# Shaping a minibinder for an Lrp/AsnC family regulator

The target is an Lrp/AsnC family transcriptional regulator from Thiotrichales, or possibly one domain of it.

Target sequence: MDDFDQKILQALQQNARQSVSNIAMQVNLSRSAVSERIKRLEESGEIQGYQVILRQPEQQIHAWFEVRHTGFCGEIVDQVMALGGVRECYGISGDLDMLIKAEAASLTKIEQLRAKINAIPAVKQVITHVVLREWKA

Starting minibinder: SRITVYEEEGYTYVVVRDDNDNILLAVVLDKNGKIIRYLFSEDAPDSVVREVEEVLRERGYDVKLPQ

Here is the predicted structure of the unmutated complex.
């Protein structure tokens, strides 16, 4: 694989739908030379195929946190509600003490939010549920 | 990492979690194998993608996940 092949591959990675003529201008080769090199790269398996990359959902990632904590603690609620991305906070009956609904732009930010909740001294456990699908009533 | 697979109404859900229960990757496929939801943590190792692709292949899906 030579420098021209590498430049052709880079051009295809930027825009695989661009014309062979555009690639030829970018790499300073004839159209036929580029076409032949692409064919060889496909036949050799260096190019294994082409995919359409679809836009990820542009809406926020929605998550629920299940929280278990000790005692009765308005301080937990106050601290949780002060965190960016927290939308709803519920005290509930049963084995689980609190449900928290949150939104964030990425999984990394969801994890950061979990870590901040988990760092509150009275909090003993945080379980995260990322919303994968939503059915509207 | 822990991989869970769940199927409902023809949809396939694959979720990968780390030891702290953080989600590293989640993908939802419809009954035709089309990706309708894909989440991938920028903190996750690339090997997670390959592991999920293998799990999906074992279930009859020939899917290449975005990286």
């Amino acid at each position: 694989m030579d420098d021209f092949d590498q430049k052709i591959l880079q051009a295809l990675q930027q825009n695989a739908r661009q014309s062979v003529s555009n690639i030829a201008m970018q790499v300073n080769l004839s159209r036929s030379a580029v076409s032949e090199r692409i064919k060889r790269l496909e036949e050799s398996g260096e190019i294994q195929g082409y995919q359409v990359i679809l836009r990820q959902p542009e809406q926020q990632i929605h998550a629920w946190f299940e929280v278990r904590h000790t005692g009765f603690c308005g301080e937990i609620v106050d601290q949780v509600m002060a965190l960016g991305g927290v939308r709803e906070c519920y005290g509930i009956s049963g084995d689980l003490d609190m449900l928290i609904k949150a939104e964030a732009a990425s999984l990394t930010k969801i994890e950061q939010l979990r870590a901040k909740i988990n760092a509150i001294p009275a909090v003993k456990q945080v379980i995260t549920h990322v919303v994968l699908r939503e059915w509207k009533a | 990492s822990r991989i869970t697979v769940y199927e409902e109404e023809g949809y396939t859900y694959v979720v990968v979690r780390d030891d702290n229960d953080n989600i590293l990757l989640a993908v939802v496929l419809d009954k035709n194998g089309k990706i309708i939801r894909y989440l991938f943590s920028e903190d996750a190792p690339d090997s997670v993608v390959r592991e999920v692709e293998e799990v999906l292949r074992e279930r009859g899906y020939d899917v290449k996940l975005p990286q």

The site spans a target helix bearing Leu107, Thr108, Glu111 and Arg114, strands bearing Ile61 and Ile127 to Val130, and a loop including Leu132 and Arg133. Below, Ile61 and all residues numbered above 100 are the target's, and all mutations are the binder's.

Every structure and binding outcome here is computed, not measured. Each variant is compared with the template, the best design so far. The first template is the starting binder, which the model cannot place reliably on the target.

## 1. Tyr38Val and Asp43Ile

Q: In the computational model, do Tyr38Val and Asp43Ile tighten or loosen the complex?

A: They loosen it. A strand loses an aromatic ring and a loop loses a charge, but neither design docks reliably, so contacts offer no explanation.

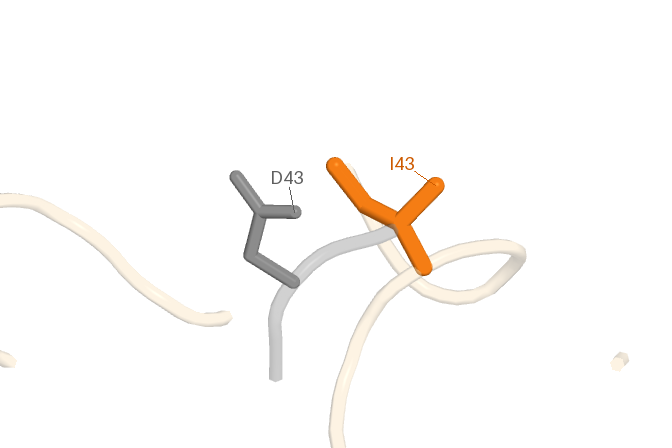
Asp43Ile, with the old binder overlaid on the new pose: the old side chain is gray, the new one orange, and target residues, blue elsewhere, are too distant to draw. Here and below, any dashes link polar atoms that lie close in one sampled model; some don't hold up in repeat predictions, and the text doesn't count them.

## 2. Tyr11Asn and Lys64Glu

Q: Would you expect Tyr11Asn and Lys64Glu to loosen the binder's hold?

A: Yes, the predicted hold loosens. One shrinks a strand side chain and the other reverses a loop charge. Placement remains uncertain, and so does the cause.

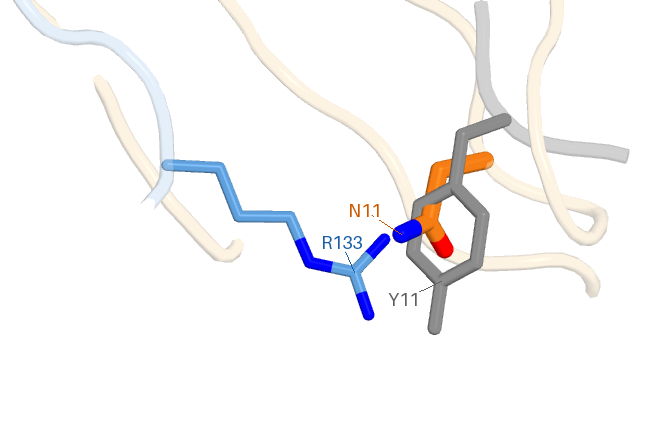
Tyr11Asn with target Arg133.

## 3. Val27Leu, Val28Leu and Leu39Tyr

Q: I'm tempted to drop Val27Leu, Val28Leu and Leu39Tyr. Would I miss a better binder?

A: Yes, predicted binding improves, and this becomes the template. A well-defined complex appears. Tyr39 rests against the target's Ile61, Leu107, Val130 and Leu132, while Leu28 meets Leu132 and Arg133, and Leu27 grazes Leu132. Larger side chains plausibly cover this hydrophobic patch better, though no single mutation can take the credit.

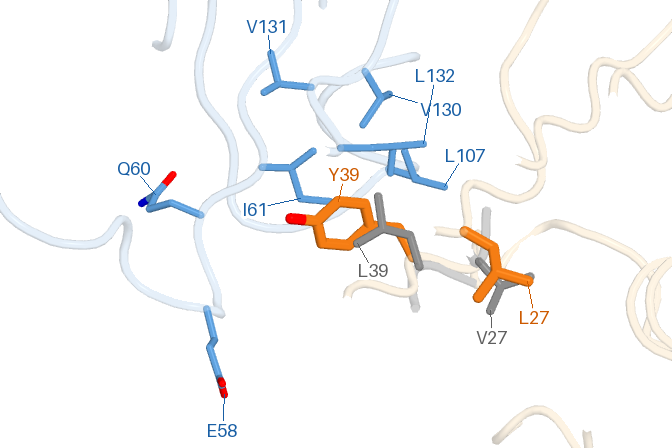
Leu39Tyr and Val27Leu with target Ile61, Leu107, Val130 and Leu132.

## 4. Tyr11Lys, Tyr13Phe and Arg37Glu

Q: Do Tyr11Lys, Tyr13Phe and Arg37Glu tighten or loosen the modelled complex?

A: They loosen it greatly, leaving no dependable placement. In the template both tyrosines lie against target Arg133, Tyr13 hydrogen-bonds to it, and Arg37 hydrogen-bonds to the Leu132 backbone. Phenylalanine lacks the hydroxyl, lysine may repel Arg133, and glutamate cannot donate a hydrogen bond as arginine does.

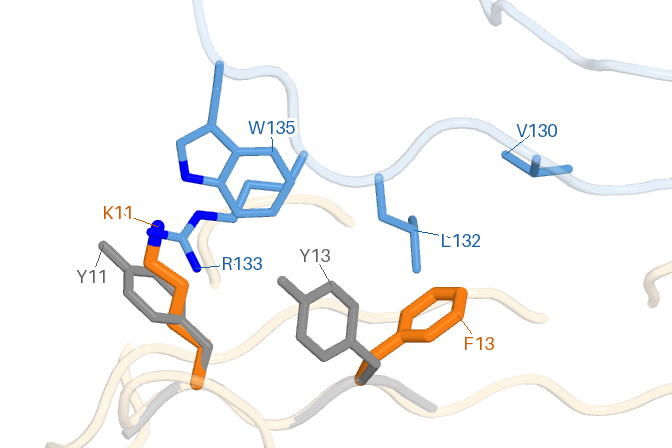
Tyr13Phe and Tyr11Lys, overlaid on the template's pose, with target Leu132 and Arg133.

## 5. Leu27Arg and Glu42His

Q: Would you expect Leu27Arg and Glu42His to weaken the hold?

A: Yes, the predicted hold weakens sharply and docking becomes uncertain. Leu27 only brushes target Leu132, and Glu42 only brushes Thr108, so lost contacts explain little. A charge at 27 might disturb the binder's own fold.

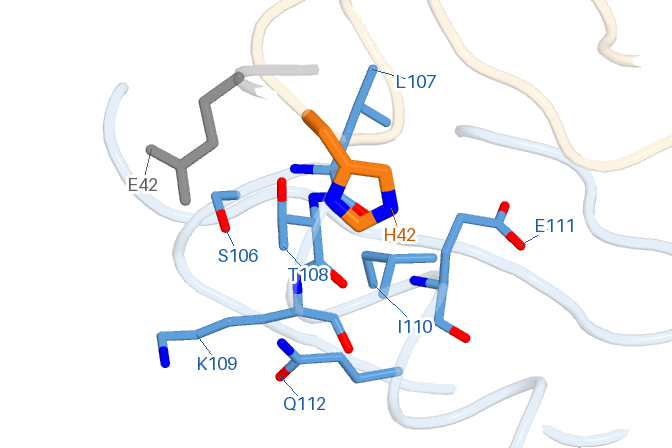
Glu42His, overlaid on the template's pose, with target Leu107, Thr108 and Glu111.

## 6. Tyr13Asn and Leu24Met

Q: If I skip Tyr13Asn and Leu24Met, do I miss a better binder?

A: No, predicted binding declines. Asn13 keeps target Leu132 but loses the tyrosine's contact and hydrogen bond with Arg133, probably for lack of reach. Met24 grazes Leu107 as leucine does. Glu9's salt bridge to Arg133 also goes, along with Ile23's backbone bond to Glu111 and Ala26's contact with Leu132.

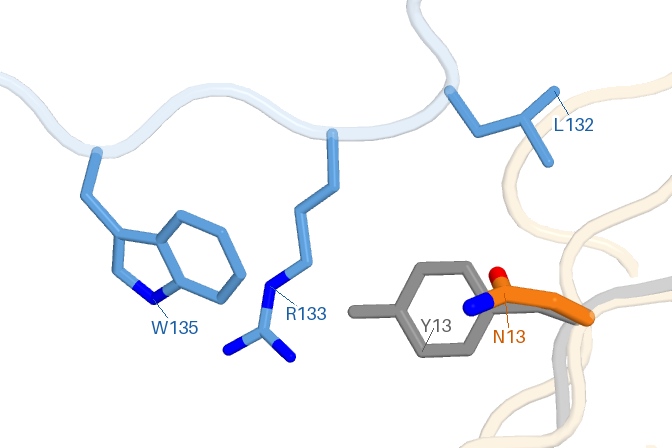
Tyr13Asn with target Leu132, Arg133 and Trp135.

## 7. Glu9Tyr and Leu27Thr

Q: In the model, is the complex tighter or looser with Glu9Tyr and Leu27Thr?

A: Much looser, with no settled arrangement. Neutral tyrosine cannot reproduce Glu9's salt bridge with target Arg133. Threonine also puts a smaller, polar side chain where Leu27 skims Leu132, and either change could matter.

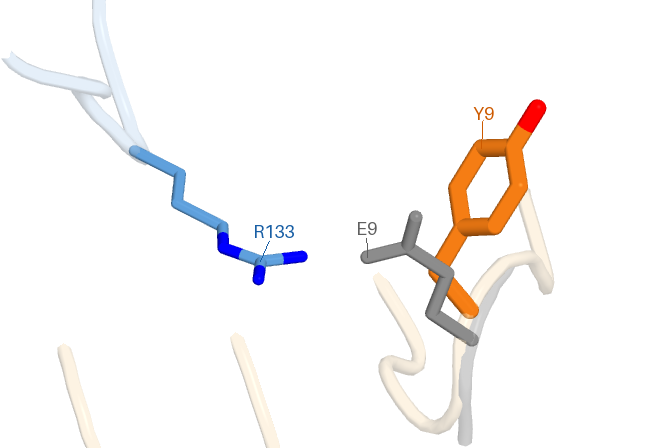
Glu9Tyr, overlaid on the template's pose, with target Arg133.

## 8. Asp21Ala, Ala26Arg and Asp43Val

Q: Should we expect Asp21Ala, Ala26Arg and Asp43Val to loosen the hold?

A: Yes, the modelled hold loosens severely and the binder loses its defined position. Ala26 nestles against target Val130 and Leu132, where a long, charged arginine probably fits badly. The aspartates have only marginal contacts, Asp21 with Glu111 and Arg114, and Asp43 with Thr108.

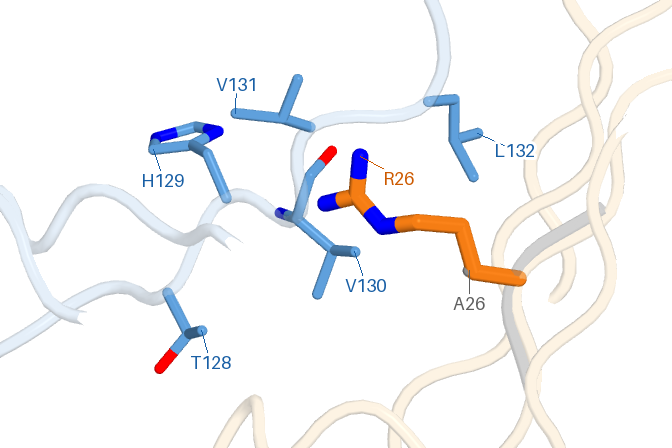
Ala26Arg, overlaid on the template's pose, with target Val130 and Leu132.

## 9. Ser41Leu and Glu42Asp

Q: Suppose I drop Ser41Leu and Glu42Asp. Am I passing up a better binder?

A: Yes, the pair is predicted to bind better and joins the template. Ser41 touches target Leu107 and hydrogen-bonds to Thr108; Leu41 gives up that bond but leans on Leu107, Thr108 and Glu111. Where Glu42 hardly reaches Thr108, Asp42 sits against it and hydrogen-bonds through both side chain and backbone. The closer fit to the helix apparently outweighs Ala26 losing Leu132.

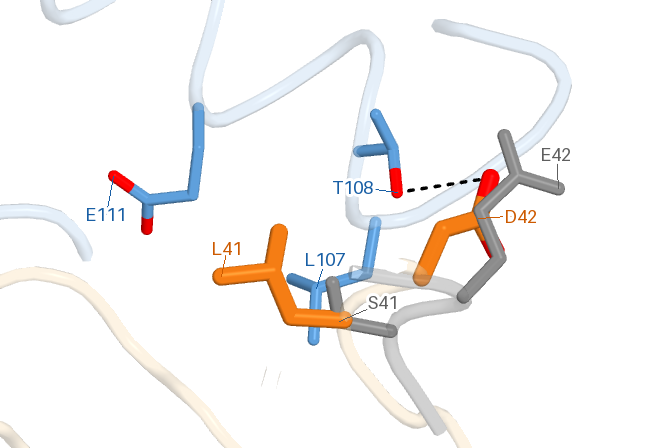
Ser41Leu and Glu42Asp with target Leu107, Thr108 and Glu111.

## 10. Tyr13Phe, Arg37His and Leu41Val

Q: Do Tyr13Phe, Arg37His and Leu41Val tighten or loosen the computed complex?

A: They loosen it drastically, and the binder cannot be placed reliably. Position 13 again loses the hydroxyl suited to bonding with target Arg133. Shorter side chains at 37 and 41 may also fall short of Leu132 and the helix, respectively.

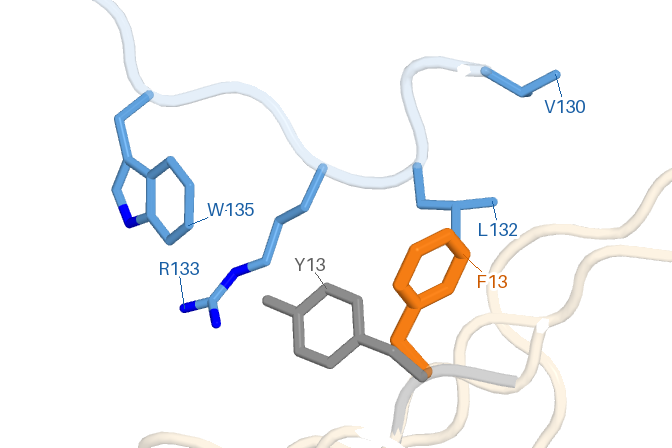
Tyr13Phe, overlaid on the template's pose, with target Leu132 and Arg133.

## 11. Phe40Pro and Ala44Ile

Q: Would you expect Phe40Pro and Ala44Ile to loosen the hold?

A: No, the predicted hold tightens, and both enter the template. Contacts do not explain why: position 40 grazes target Leu107 either way, and 44 has no lasting partner. Ala26 gains Val130, but Arg37 eases off Leu132, Tyr39 off Leu107, and Leu41 off Glu111. Proline may help shape the following loop.

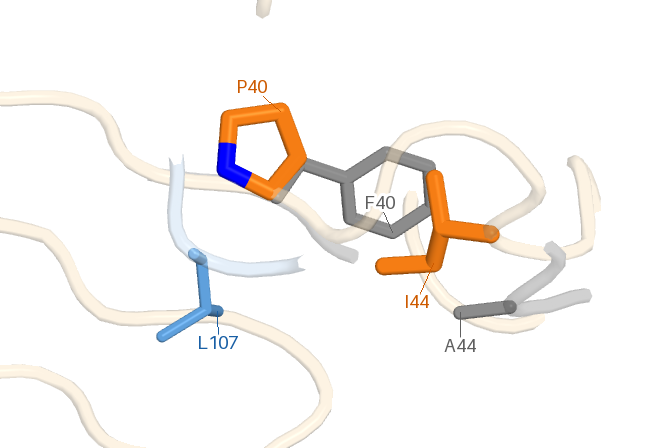
Phe40Pro and Ala44Ile with target Leu107.

## 12. Glu9Tyr and Arg17Met

Q: I'm tempted to leave out Glu9Tyr and Arg17Met. Would that cost me a better binder?

A: No, predicted binding falls. Glu9's salt bridge with target Arg133 and Arg17's hydrogen bond to the Thr128 backbone both disappear. Neither uncharged replacement finds a lasting partner.

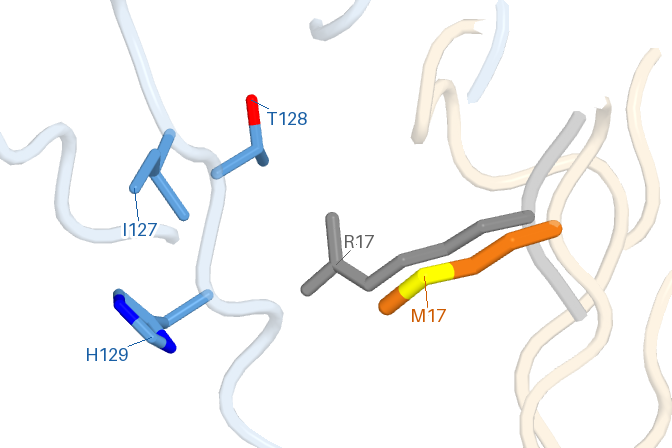
Arg17Met with target Ile127, Thr128 and His129.

## 13. Arg37Lys and Tyr39Arg

Q: In the model, do Arg37Lys and Tyr39Arg tighten or loosen the complex?

A: They loosen it greatly, and docking becomes unreliable. Lysine keeps the charge at 37, which only skims target Leu132. The likelier cause is trading Tyr39's ring for a charge amid hydrophobic Ile61, Val130 and Leu132.

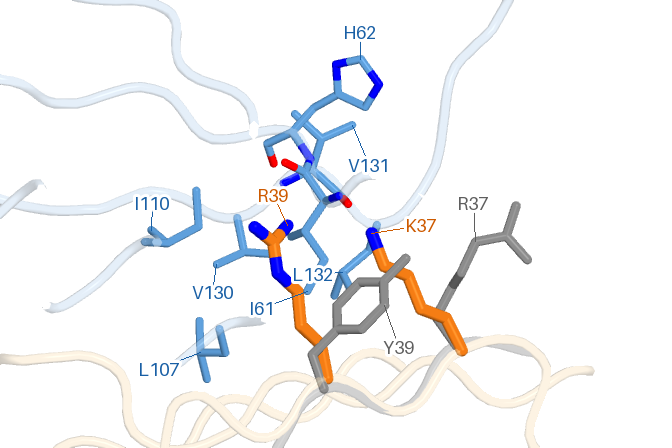
Tyr39Arg and Arg37Lys, overlaid on the template's pose, with target Ile61, Val130 and Leu132.

## 14. Glu9Phe and Leu28Tyr

Q: Would you expect a looser hold from Glu9Phe and Leu28Tyr?

A: Yes, the computed hold loosens. Tyr28 keeps leucine's contacts with target Leu132 and Arg133 and adds a hydrogen bond to Arg133, while Ala26 regains Leu132. But Tyr13's bond and Glu9's salt bridge to Arg133 vanish, and Phe9 finds no stable partner. One new bond seems not to repay those losses.

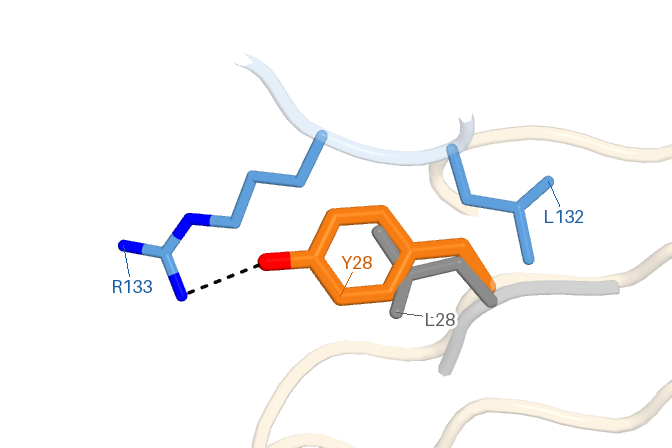
Leu28Tyr with target Leu132 and Arg133.

## 15. Leu25Tyr and Ala26Ser

Q: Would dropping Leu25Tyr and Ala26Ser mean missing a better binder?

A: No, predicted binding drops steeply, with no trustworthy placement. Serine brings a hydroxyl to where Ala26 meets the nonpolar target Val130. Leu25 just brushes Leu107, and a bulkier tyrosine may crowd its surroundings.

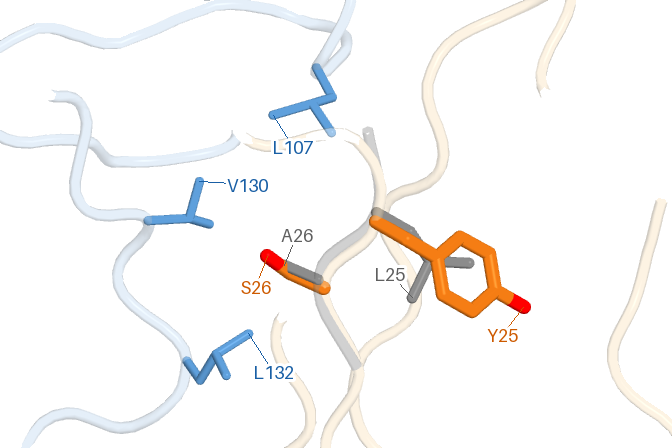
Ala26Ser and Leu25Tyr with target Leu107, Val130 and Leu132.

## 16. Arg17Tyr and Arg37Pro

Q: Do Arg17Tyr and Arg37Pro tighten or loosen the modelled complex?

A: Neither; it is about the same, and the template stays. Tyr17 loses the hydrogen bond to the target's Thr128 backbone, while Pro37 sits more closely against Leu132 than arginine does. The effects may cancel, or both may be small.

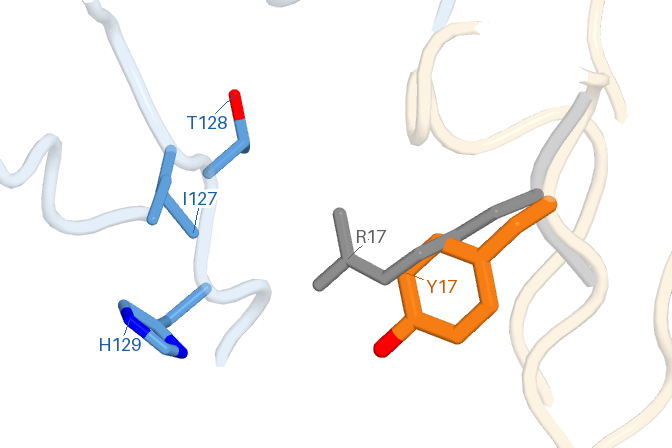
Arg17Tyr with target Ile127, Thr128 and His129.

## 17. Leu24Met and Ile36Glu

Q: Would you expect Leu24Met and Ile36Glu to loosen the hold?

A: No, the predicted hold tightens, and both are kept. Position 24 still only grazes target Leu107, and 36 has no lasting contact before or after. The benefit may be indirect, as Asn22 now settles against Arg114 and Ala26 against Leu132.

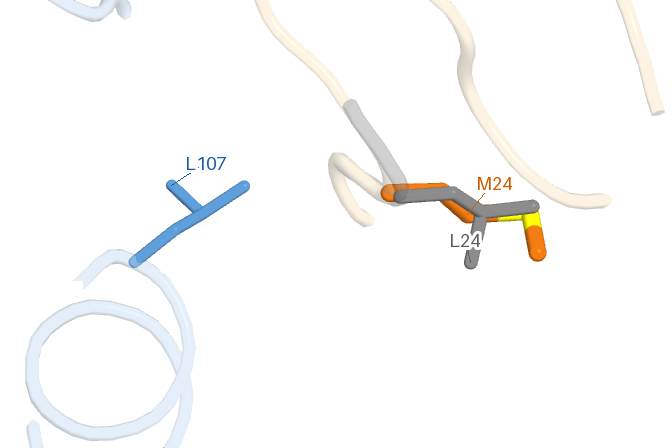
Leu24Met with target Leu107.

## What this target wants

The best design is variant 17, which also carries the mutations of variants 3, 9 and 11. It is predicted to bind far better than the start, with a confidently modelled interface.

Final sequence: SRITVYEEEGYTYVVVRDDNDNIMLALLLDKNGKIERYYPLDDIPDSVVREVEEVLRERGYDVKLPQ

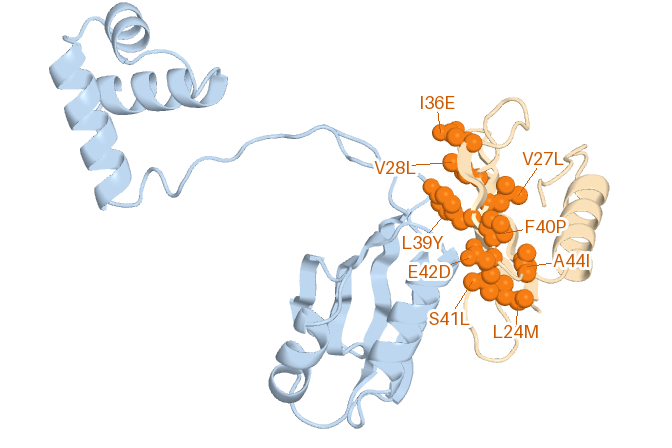
The final complex, target pale blue and binder pale orange, with side chains that differ from the start as orange spheres.

Because mutations come in groups, preferences at single positions are inferences. The predictions favor covering the target's hydrophobic patch of Ile61, Leu107, Val130 and Leu132 with an aromatic Tyr39, aliphatic Ile23 and Leu28, and a small, nonpolar Ala26. Around target Arg133 they favor an acid at binder position 9 and tyrosines at 11 and 13, with Tyr13 supplying a hydrogen bond.

Along the target helix they favor a hydrophobic Leu41 against Leu107 and a short, hydrogen-bonding Asp42 at Thr108, while Asn22 bonds to Arg114. The binder's Arg17 and Arg37 also make contacts but appear replaceable, at least together.

The predictions argue against charged or polar side chains at binder positions 26 and 27, a positive charge at 39, and any loss of Glu9's charge or Tyr13's hydroxyl.